# Fitting a minibinder to the surface of SsbB

A binder for an exposed protein surface must cover nonpolar side chains without stranding the charges and backbone groups among them, which otherwise enjoy the company of water. The site on SsbB, a single-stranded DNA-binding protein from Eubacteriales, poses this problem across strands, loops and a short helical stretch, where aliphatic and aromatic residues mingle with acidic and basic ones.

The target sequence is: MLNEVILVGRLVDDPLTIKKPPESITLETIRGYKNGDGRYDSDFLEVKLWRGVSQTLMNQAHQGSLVTIKGRLEQHAANMEIIAEKVSLLDPYIR

The starting binder, 88 residues long, is: NNDDDLRNYWIVVLRISPEGKVLSASVRPLAPGAQDDTPAEILAEIESVEVDGDRAVVTVKPGVEVNVVPFLDDDGRIDNLVLILRRQ

Backbone model:
Amino acid sequence: MLNEVILVGRLVDDPLTIKKPPESITLETIRGYKNGDGRYDSDFLEVKLWRGVSQTLMNQAHQGSLVTIKGRLEQHAANMEIIAEKVSLLDPYIR
Amino acid sequence: NNDDDLRNYWIVVLRISPEGKVLSASVRPLAPGAQDDTPAEILAEIESVEVDGDRAVVTVKPGVEVNVVPFLDDDGRIDNLVLILRRQ
């Protein structure tokens, strides 16, 4: 069975204001289509992180860092959660 | 550095079959807001995608820059490519 999520987005959280590696982050992702006004809109998606992934990300990233994740969807009660399994920082590729 | 204009950047995510074939593409701008370009126009900037195991070669039109970030499956084969395209 296929259950795979690939996301690319900008880190909304500010690592400088976080005392502990968080259990989740928020990524601003941009929709792949224009709205009625000809604009590309944002979605703000919560992504759950495994502890090691969270610590590594917070050590290397800054607010607005471009982040790619590979993960999966999981249902928890009435909510669907995005679980990151692998993370890459893309800022070195935008120069 | 005048490459900081995020409106020139686009993200393309390619799903890759075990045989190295492109199964699907997702195209999104890097920044929100007003934009003249469309996903179809961005896809047209990619001339070829060749995938063999853990290696990929992506060719783009002149005047376009591309950076390629692969994701591997458990067998060490590319199953997704994230392309960061910069136009002009």

All structures and outcomes here are computational, and none comes from an assay. Each variant is built from the best design so far, called the parent, and replaces it only if predicted to bind better.

## 1. Asparagine 67 to glutamine

In this model, changing asparagine 67 to glutamine appears to leave the binder no better or worse at binding. Asn67, on the binder's fifth strand, rests against the target's Tyr93. The longer glutamine instead meets the target's Leu90 and Asp91, hydrogen bonding to the backbone of the latter. The exchange seems roughly even, and the starting design remains the parent.

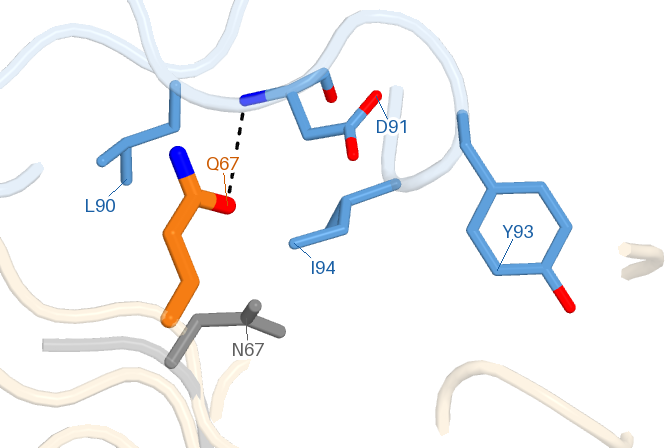
Asparagine 67 to glutamine, with the old side chain gray, the new one orange, and the target's Leu90, Asp91, Tyr93 and Ile94 blue. In every panel, a dashed line is a polar contact in that particular model; the text counts only contacts that most of the models share.

## 2. Glutamine 35 to aspartate

Changing glutamine 35 to aspartate is predicted to make the binder neither more nor less sticky toward the target. In a binder loop, Gln35 lies against the target's Tyr40 and hydrogen bonds through its backbone to the target's Lys34. Aspartate only grazes them, and neighboring binder residues also lose their hold on Tyr40. The binder's Asp36 gains a salt bridge to Lys34, which may compensate. The parent stays.

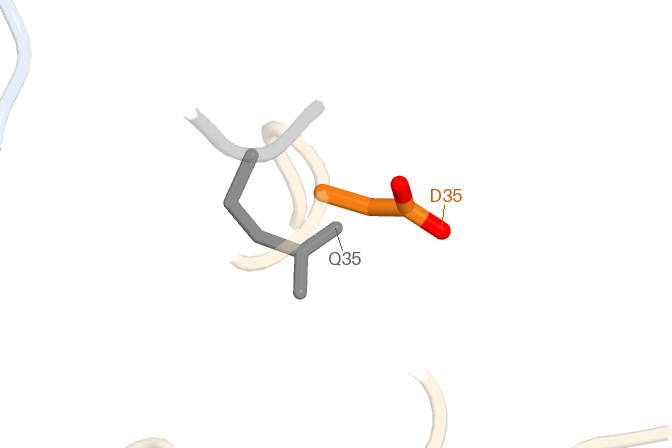
Glutamine 35 to aspartate, with the old binder laid onto the new pose and no target residue near enough to draw.

## 3. Lysine 21 to arginine

Changing lysine 21 to arginine favors binding in the prediction. Both side chains are positively charged, and neither makes lasting contact with the target from this binder loop, so the contacts do not explain the gain. Arg21 is carried forward.

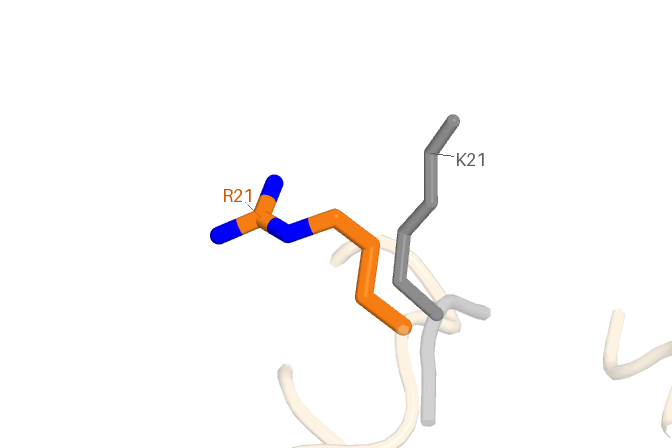
Lysine 21 to arginine, with no target residue near enough to draw.

## 4. Tryptophan 10 to phenylalanine and alanine 34 to aspartate

The calculations indicate that changing tryptophan 10 to phenylalanine and alanine 34 to aspartate disfavors complex formation. Trp10, on the binder's first strand, leans on the target's Tyr40, a contact the smaller phenylalanine does not keep. The binder's loop position 34 only brushes the target's Gly38 and Arg39 in either form. The lost aromatic contact may matter, but the two effects cannot be separated, and neither change is kept.

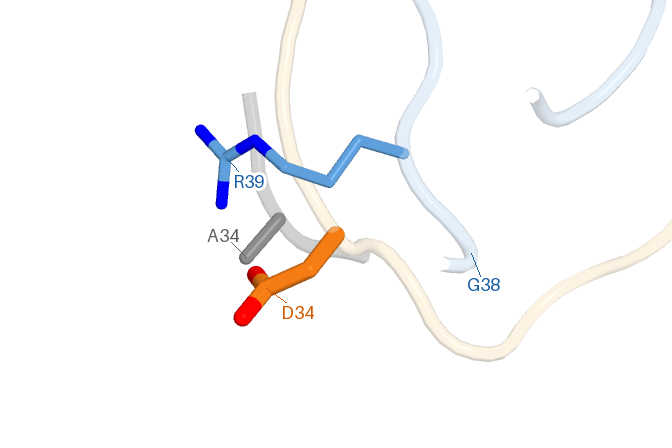
Alanine 34 to aspartate, beside the target's Gly38 and Arg39.

## 5. Leucine 30 to methionine and valine 69 to asparagine

With leucine 30 changed to methionine and valine 69 to asparagine, predicted binding comes out far weaker than for the parent. The binder's Leu30, in a loop, spans the target's Leu66 and Ile94, while methionine retains only Leu66. Val69, on the binder's fifth strand, covers the target's Leu90 and Tyr93, while polar asparagine merely skims Ser88 and Leu90. Several hydrogen bonds to the target's backbone or from the binder's also disappear. Loosening two hydrophobic contacts at once plausibly explains the large loss, though each change's share is unknown.

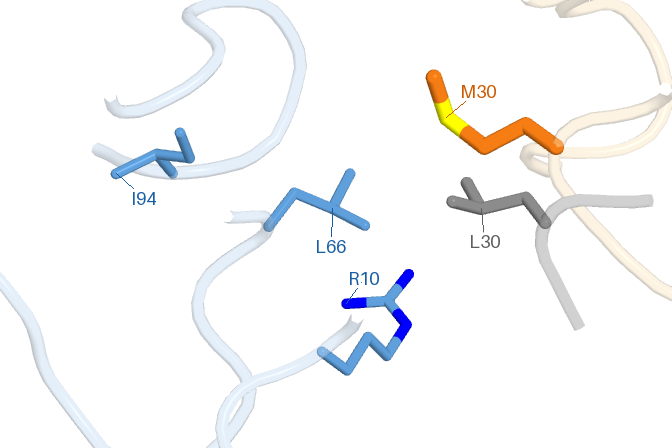
Leucine 30 to methionine, with the target's Arg10, Leu66 and Ile94.

## 6. Leucine 30 to phenylalanine

Changing leucine 30 to phenylalanine appears, in the model, to leave the binder worse at binding. The ring preserves leucine's contacts with the target's Leu66 and Ile94 and also reaches its Arg10. Touching more of the target is not the same as fitting it, and a flat, rigid ring may suit these branched side chains less well. Leu30 stays.

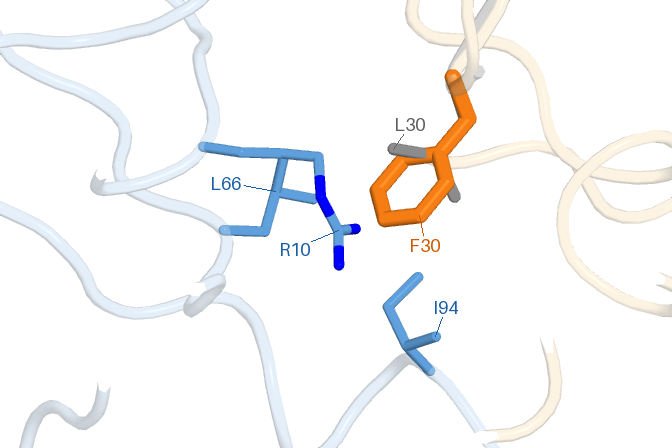
Leucine 30 to phenylalanine, with the target's Arg10, Leu66 and Ile94.

## 7. Proline 32 to lysine

Changing proline 32 to lysine renders the binder stickier toward the target, by prediction. Proline, in a binder loop, contacts only the target's Ile30. Lysine keeps that contact and adds a salt bridge to the target's Glu28 and a hydrogen bond to its Ser42. A hydrocarbon stem with a charged tip seems well matched to this mixed patch.

Elsewhere, the binder's Asp36 pairs with the target's Lys34, and the binder's Phe71 gains the target's Ile6 and Ile69. The binder's Trp10, Gly33 and Gln35 give up contacts with the target's Tyr40 and Lys34. Lys32 is carried forward.

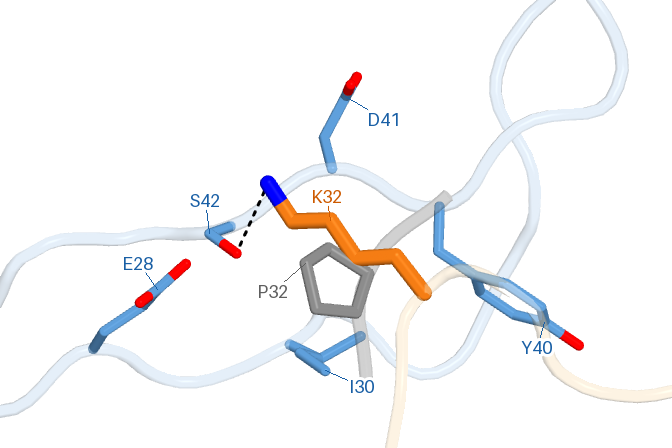
Proline 32 to lysine, with the target's Glu28, Ile30, Tyr40, Asp41 and Ser42.

## 8. Leucine 30 to tyrosine

Changing leucine 30 to tyrosine is predicted to disfavor binding. Like phenylalanine, tyrosine contacts the target's Arg10, Leu66 and Ile94, and its backbone also hydrogen bonds to Arg10. The binder's Trp10, Gly33 and Gln35 recover their earlier contacts, but its Lys32 loses the hydrogen bond to the target's Ser42 and its Asp36 loses the salt bridge. Both rings fall short of leucine, which suggests that shape matters here more than added surface.

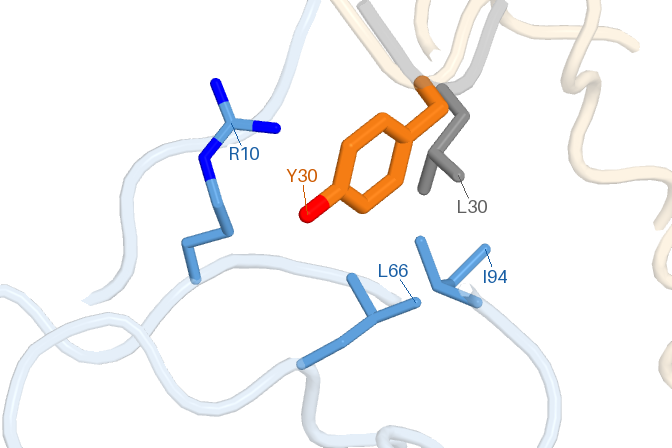
Leucine 30 to tyrosine, with the target's Arg10, Leu66 and Ile94.

## 9. Tryptophan 10 to methionine

According to the calculations, changing tryptophan 10 to methionine disfavors complex formation. In this parent, Trp10 only grazes the target's Tyr40, and methionine makes no persistent contact. Farther away, the binder's Phe71 loses the target's Ile6 and Ile69. So little direct contact is at stake that the large indole may instead serve by supporting the binder's own shape. Trp10 stays.

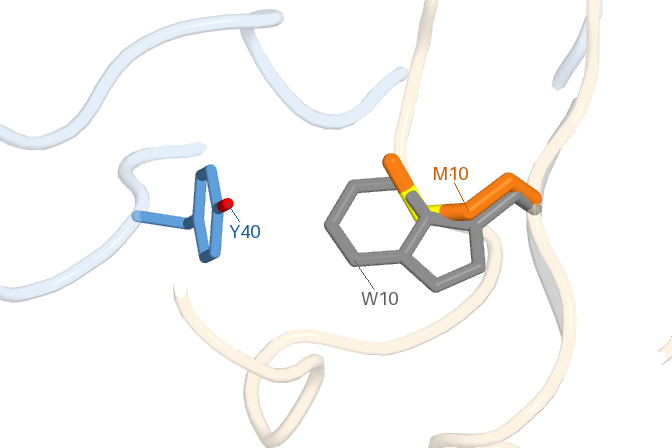
Tryptophan 10 to methionine, with the target's Tyr40.

## 10. Lysine 32 to asparagine

With lysine 32 changed to asparagine, modelled binding comes out weaker than for the parent. Asparagine still touches the target's Ile30 and hydrogen bonds to its Ser42, but it is short and neutral, and the salt bridge to the target's Glu28 is gone. The more distant contacts that shifted when lysine arrived also revert. Since both proline and asparagine trail lysine, its charge and reach are the likely advantages, and it is retained.

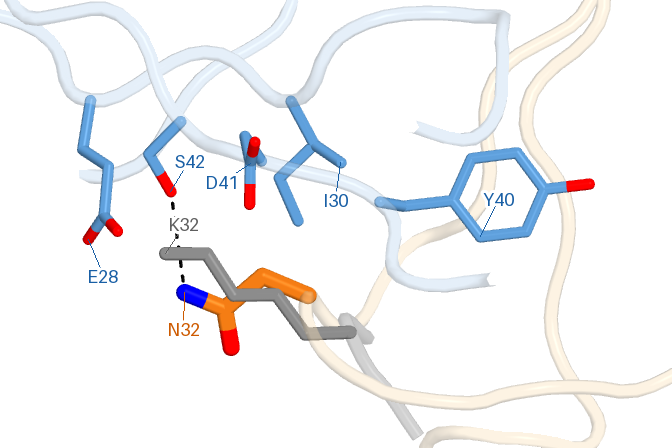
Lysine 32 to asparagine, with the target's Glu28, Ile30, Tyr40, Asp41 and Ser42.

## 11. Alanine 31 to valine

In this model, changing alanine 31 to valine appears to leave the binder better at binding. Either residue only brushes the target's Ile30, so the contacts offer no explanation. Valine's branching may restrict the binder's loop between Leu30 and Lys32, but that is conjecture. Val31 is carried forward.

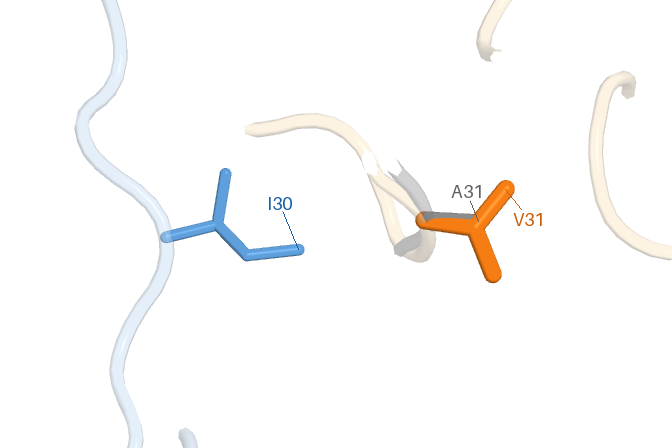
Alanine 31 to valine, with the target's Ile30.

## 12. Valine 27 to aspartate

Changing valine 27 to aspartate is expected to make the binder less sticky toward the target. This position, on the binder's second strand, scarcely meets the target's Gly32 before or after, yet the binder's Phe71 again loses the target's Ile6 and Ile69. Aspartate is a poor strand former compared with valine, so the cost may arise within the binder. Val27 stays.

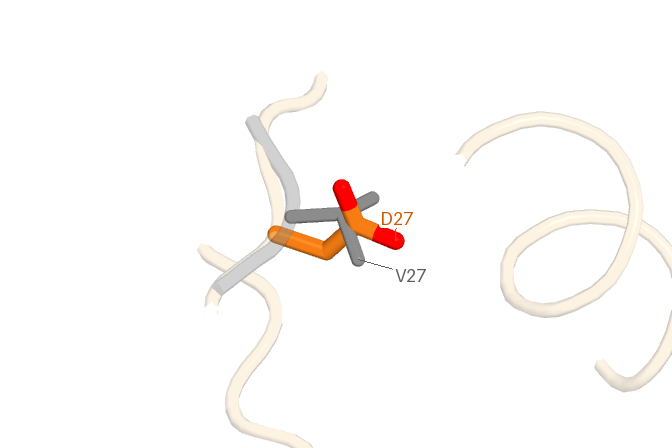
Valine 27 to aspartate, with no target residue near enough to draw.

## 13. Phenylalanine 71 to tyrosine

Changing phenylalanine 71 to tyrosine, on the binder's fifth strand, disfavors binding in the prediction. Phe71 nestles among the target's Ile6, Thr68, Ile69, Lys70 and Lys86. Tyrosine keeps all these neighbors and adds hydrogen bonds to the Thr68 side chain and the backbone of Thr68 and Ile69. The contacts alone would suggest a gain. One reading is that the new bonds do not repay the cost of stripping water from the hydroxyl.

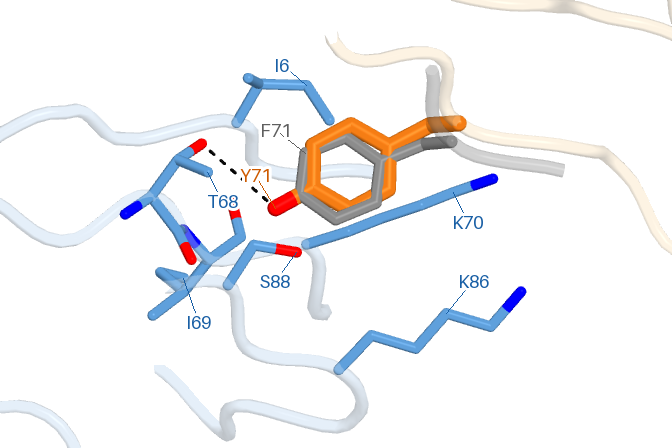
Phenylalanine 71 to tyrosine, among the target's Ile6, Thr68, Ile69, Lys70, Lys86 and Ser88.

## 14. Phenylalanine 71 to methionine

The calculations indicate that changing phenylalanine 71 to methionine disfavors complex formation. Of the ring's partners on the target, methionine holds only Ile6 and Lys70. The binder's Val13 also loses the target's Ile6, and its Asn80 loses a hydrogen bond to the target's Glu4, although its Asp74 gains a salt bridge to the target's Lys86. Taken with tyrosine, this points to a site that prefers a broad, wholly nonpolar ring. Phe71 stays.

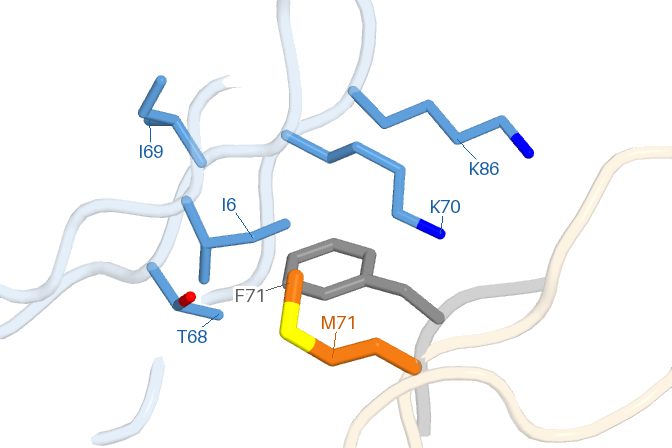
Phenylalanine 71 to methionine, among the target's Ile6, Thr68, Ile69, Lys70 and Lys86.

## 15. Isoleucine 11 to tryptophan and arginine 15 to asparagine

With isoleucine 11 changed to tryptophan and arginine 15 to asparagine, computed binding comes out weaker than for the parent. Both lie on the binder's first strand. Ile11 sits against the target's Val8, and tryptophan spreads onto Gly9, Leu66 and Thr68 as well. Arg15 only brushes the target's Leu2 and Glu4, and asparagine has no lasting partner.

Meanwhile, the binder's Leu30 loses the target's Ile94, and its Asn67 and Val69 lose the target's Tyr93. The bulky indole may displace that part of the target, but the arginine's removal could also contribute. Neither change is kept.

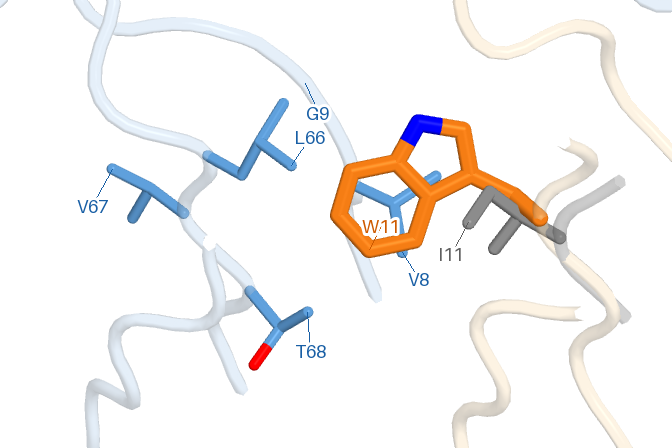
Isoleucine 11 to tryptophan, with the target's Val8, Gly9, Leu66, Val67 and Thr68.

## 16. Arginine 28 to glutamine and glutamine 35 to proline

Changing arginine 28 to glutamine and glutamine 35 to proline appears, in the model, to leave the binder better at binding. Arg28, on the binder's second strand, hydrogen bonds to the backbone of the target's Ile30. Glutamine, whose amide can both donate and accept, keeps that bond and adds one to the target's Thr29. The binder's Gln35 has no stable contact in this parent, and proline only grazes the target's Tyr40, though it may stiffen the loop. Either change could be responsible, and both are carried forward.

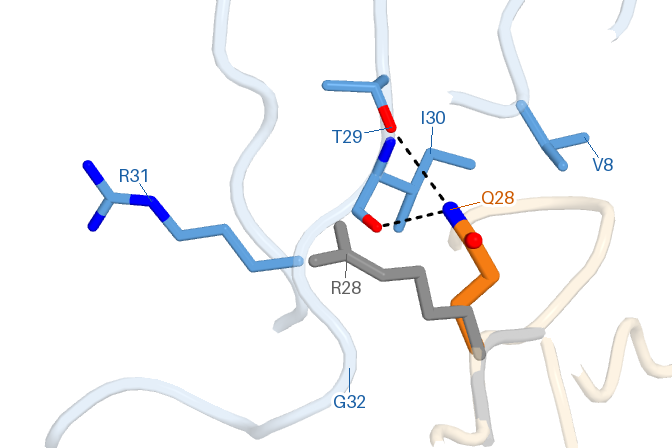
Arginine 28 to glutamine, with the target's Val8, Thr29, Ile30, Arg31 and Gly32.

## 17. Isoleucine 11 to tyrosine

Changing isoleucine 11 to tyrosine is predicted to render the binder less sticky toward the target. Tyrosine keeps the contact with the target's Val8 and extends to its Leu66, with no evident loss elsewhere to explain the result. Together with the tryptophan variant, this suggests that the space suits a compact aliphatic side chain better than a large ring. Ile11 stays.

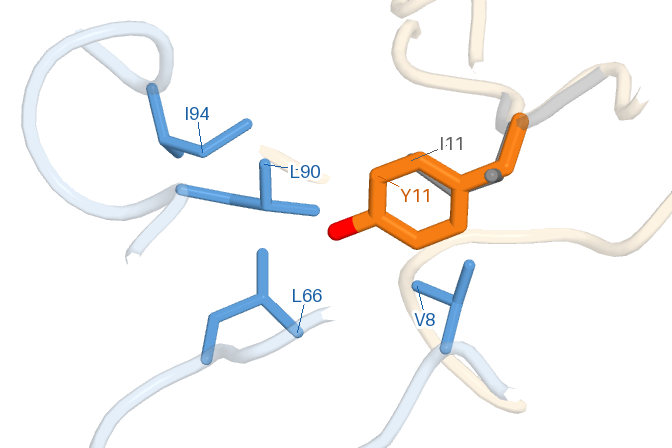
Isoleucine 11 to tyrosine, with the target's Val8, Leu66, Leu90 and Ile94.

## 18. Tyrosine 9 to tryptophan

Changing tyrosine 9 to tryptophan, on the binder's first strand, is computed to disfavor binding. Tyr9 lies against the target's Ile94 and hydrogen bonds to the backbone of its Arg95. Tryptophan contacts both Tyr93 and Ile94 on the target but forfeits that bond. The binder's Phe71 also trades the target's Ile6 and Ile69 for Ser88. A well-placed hydroxyl seems worth more here than a larger ring, and Tyr9 stays.

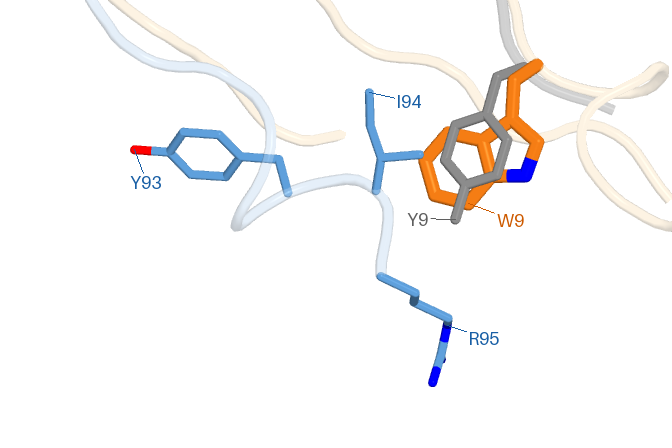
Tyrosine 9 to tryptophan, with the target's Tyr93, Ile94 and Arg95.

## What the target asks of a binder

The best design overall is variant 16, which carries Arg21, Gln28, Val31, Lys32 and Pro35. It is predicted to bind far better than the starting design, and its interface is modelled with confidence.

Its sequence is: NNDDDLRNYWIVVLRISPEGRVLSASVQPLVKGAPDDTPAEILAEIESVEVDGDRAVVTVKPGVEVNVVPFLDDDGRIDNLVLILRRQ

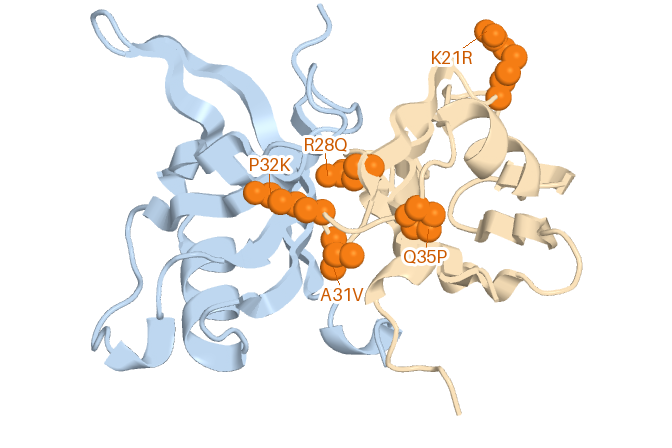
The final complex, with the target pale blue, the binder pale orange, and the side chains that differ from the start as orange spheres.

The predictions favor a hydrophobic center with closely matched side chains. Compact aliphatic residues suit binder position 11, against the target's Val8, and position 30, against its Leu66 and Ile94. Position 71 does best with phenylalanine, set among the target's Ile6, Thr68, Ile69, Lys70 and Lys86. The binder's Val69 and Ile84 cover the target's Leu90 and Tyr93, although neither is tested alone.

Around this center, the predictions favor polar groups that reach specific partners. Binder position 32 calls for a long, positive side chain facing the target's Glu28 and Ser42, and position 9 for a tyrosine that meets the target's backbone at Arg95. The binder's Gln28 bonds to the target's Thr29 and Ile30, but its benefit cannot be separated from that of Pro35. The binder's Arg21, Val31, Trp10 and Val27 are also preferred, despite little or no direct contact.

The same predictions advise against aromatic rings at binder positions 11 and 30, a hydroxyl or a flexible chain at 71, a short neutral residue at 32, and thinning the hydrophobic cover at 30 and 69 together. On this surface, additional contacts often accompany weaker predicted binding, and the favored side chain is the one whose shape and polarity match its neighbors.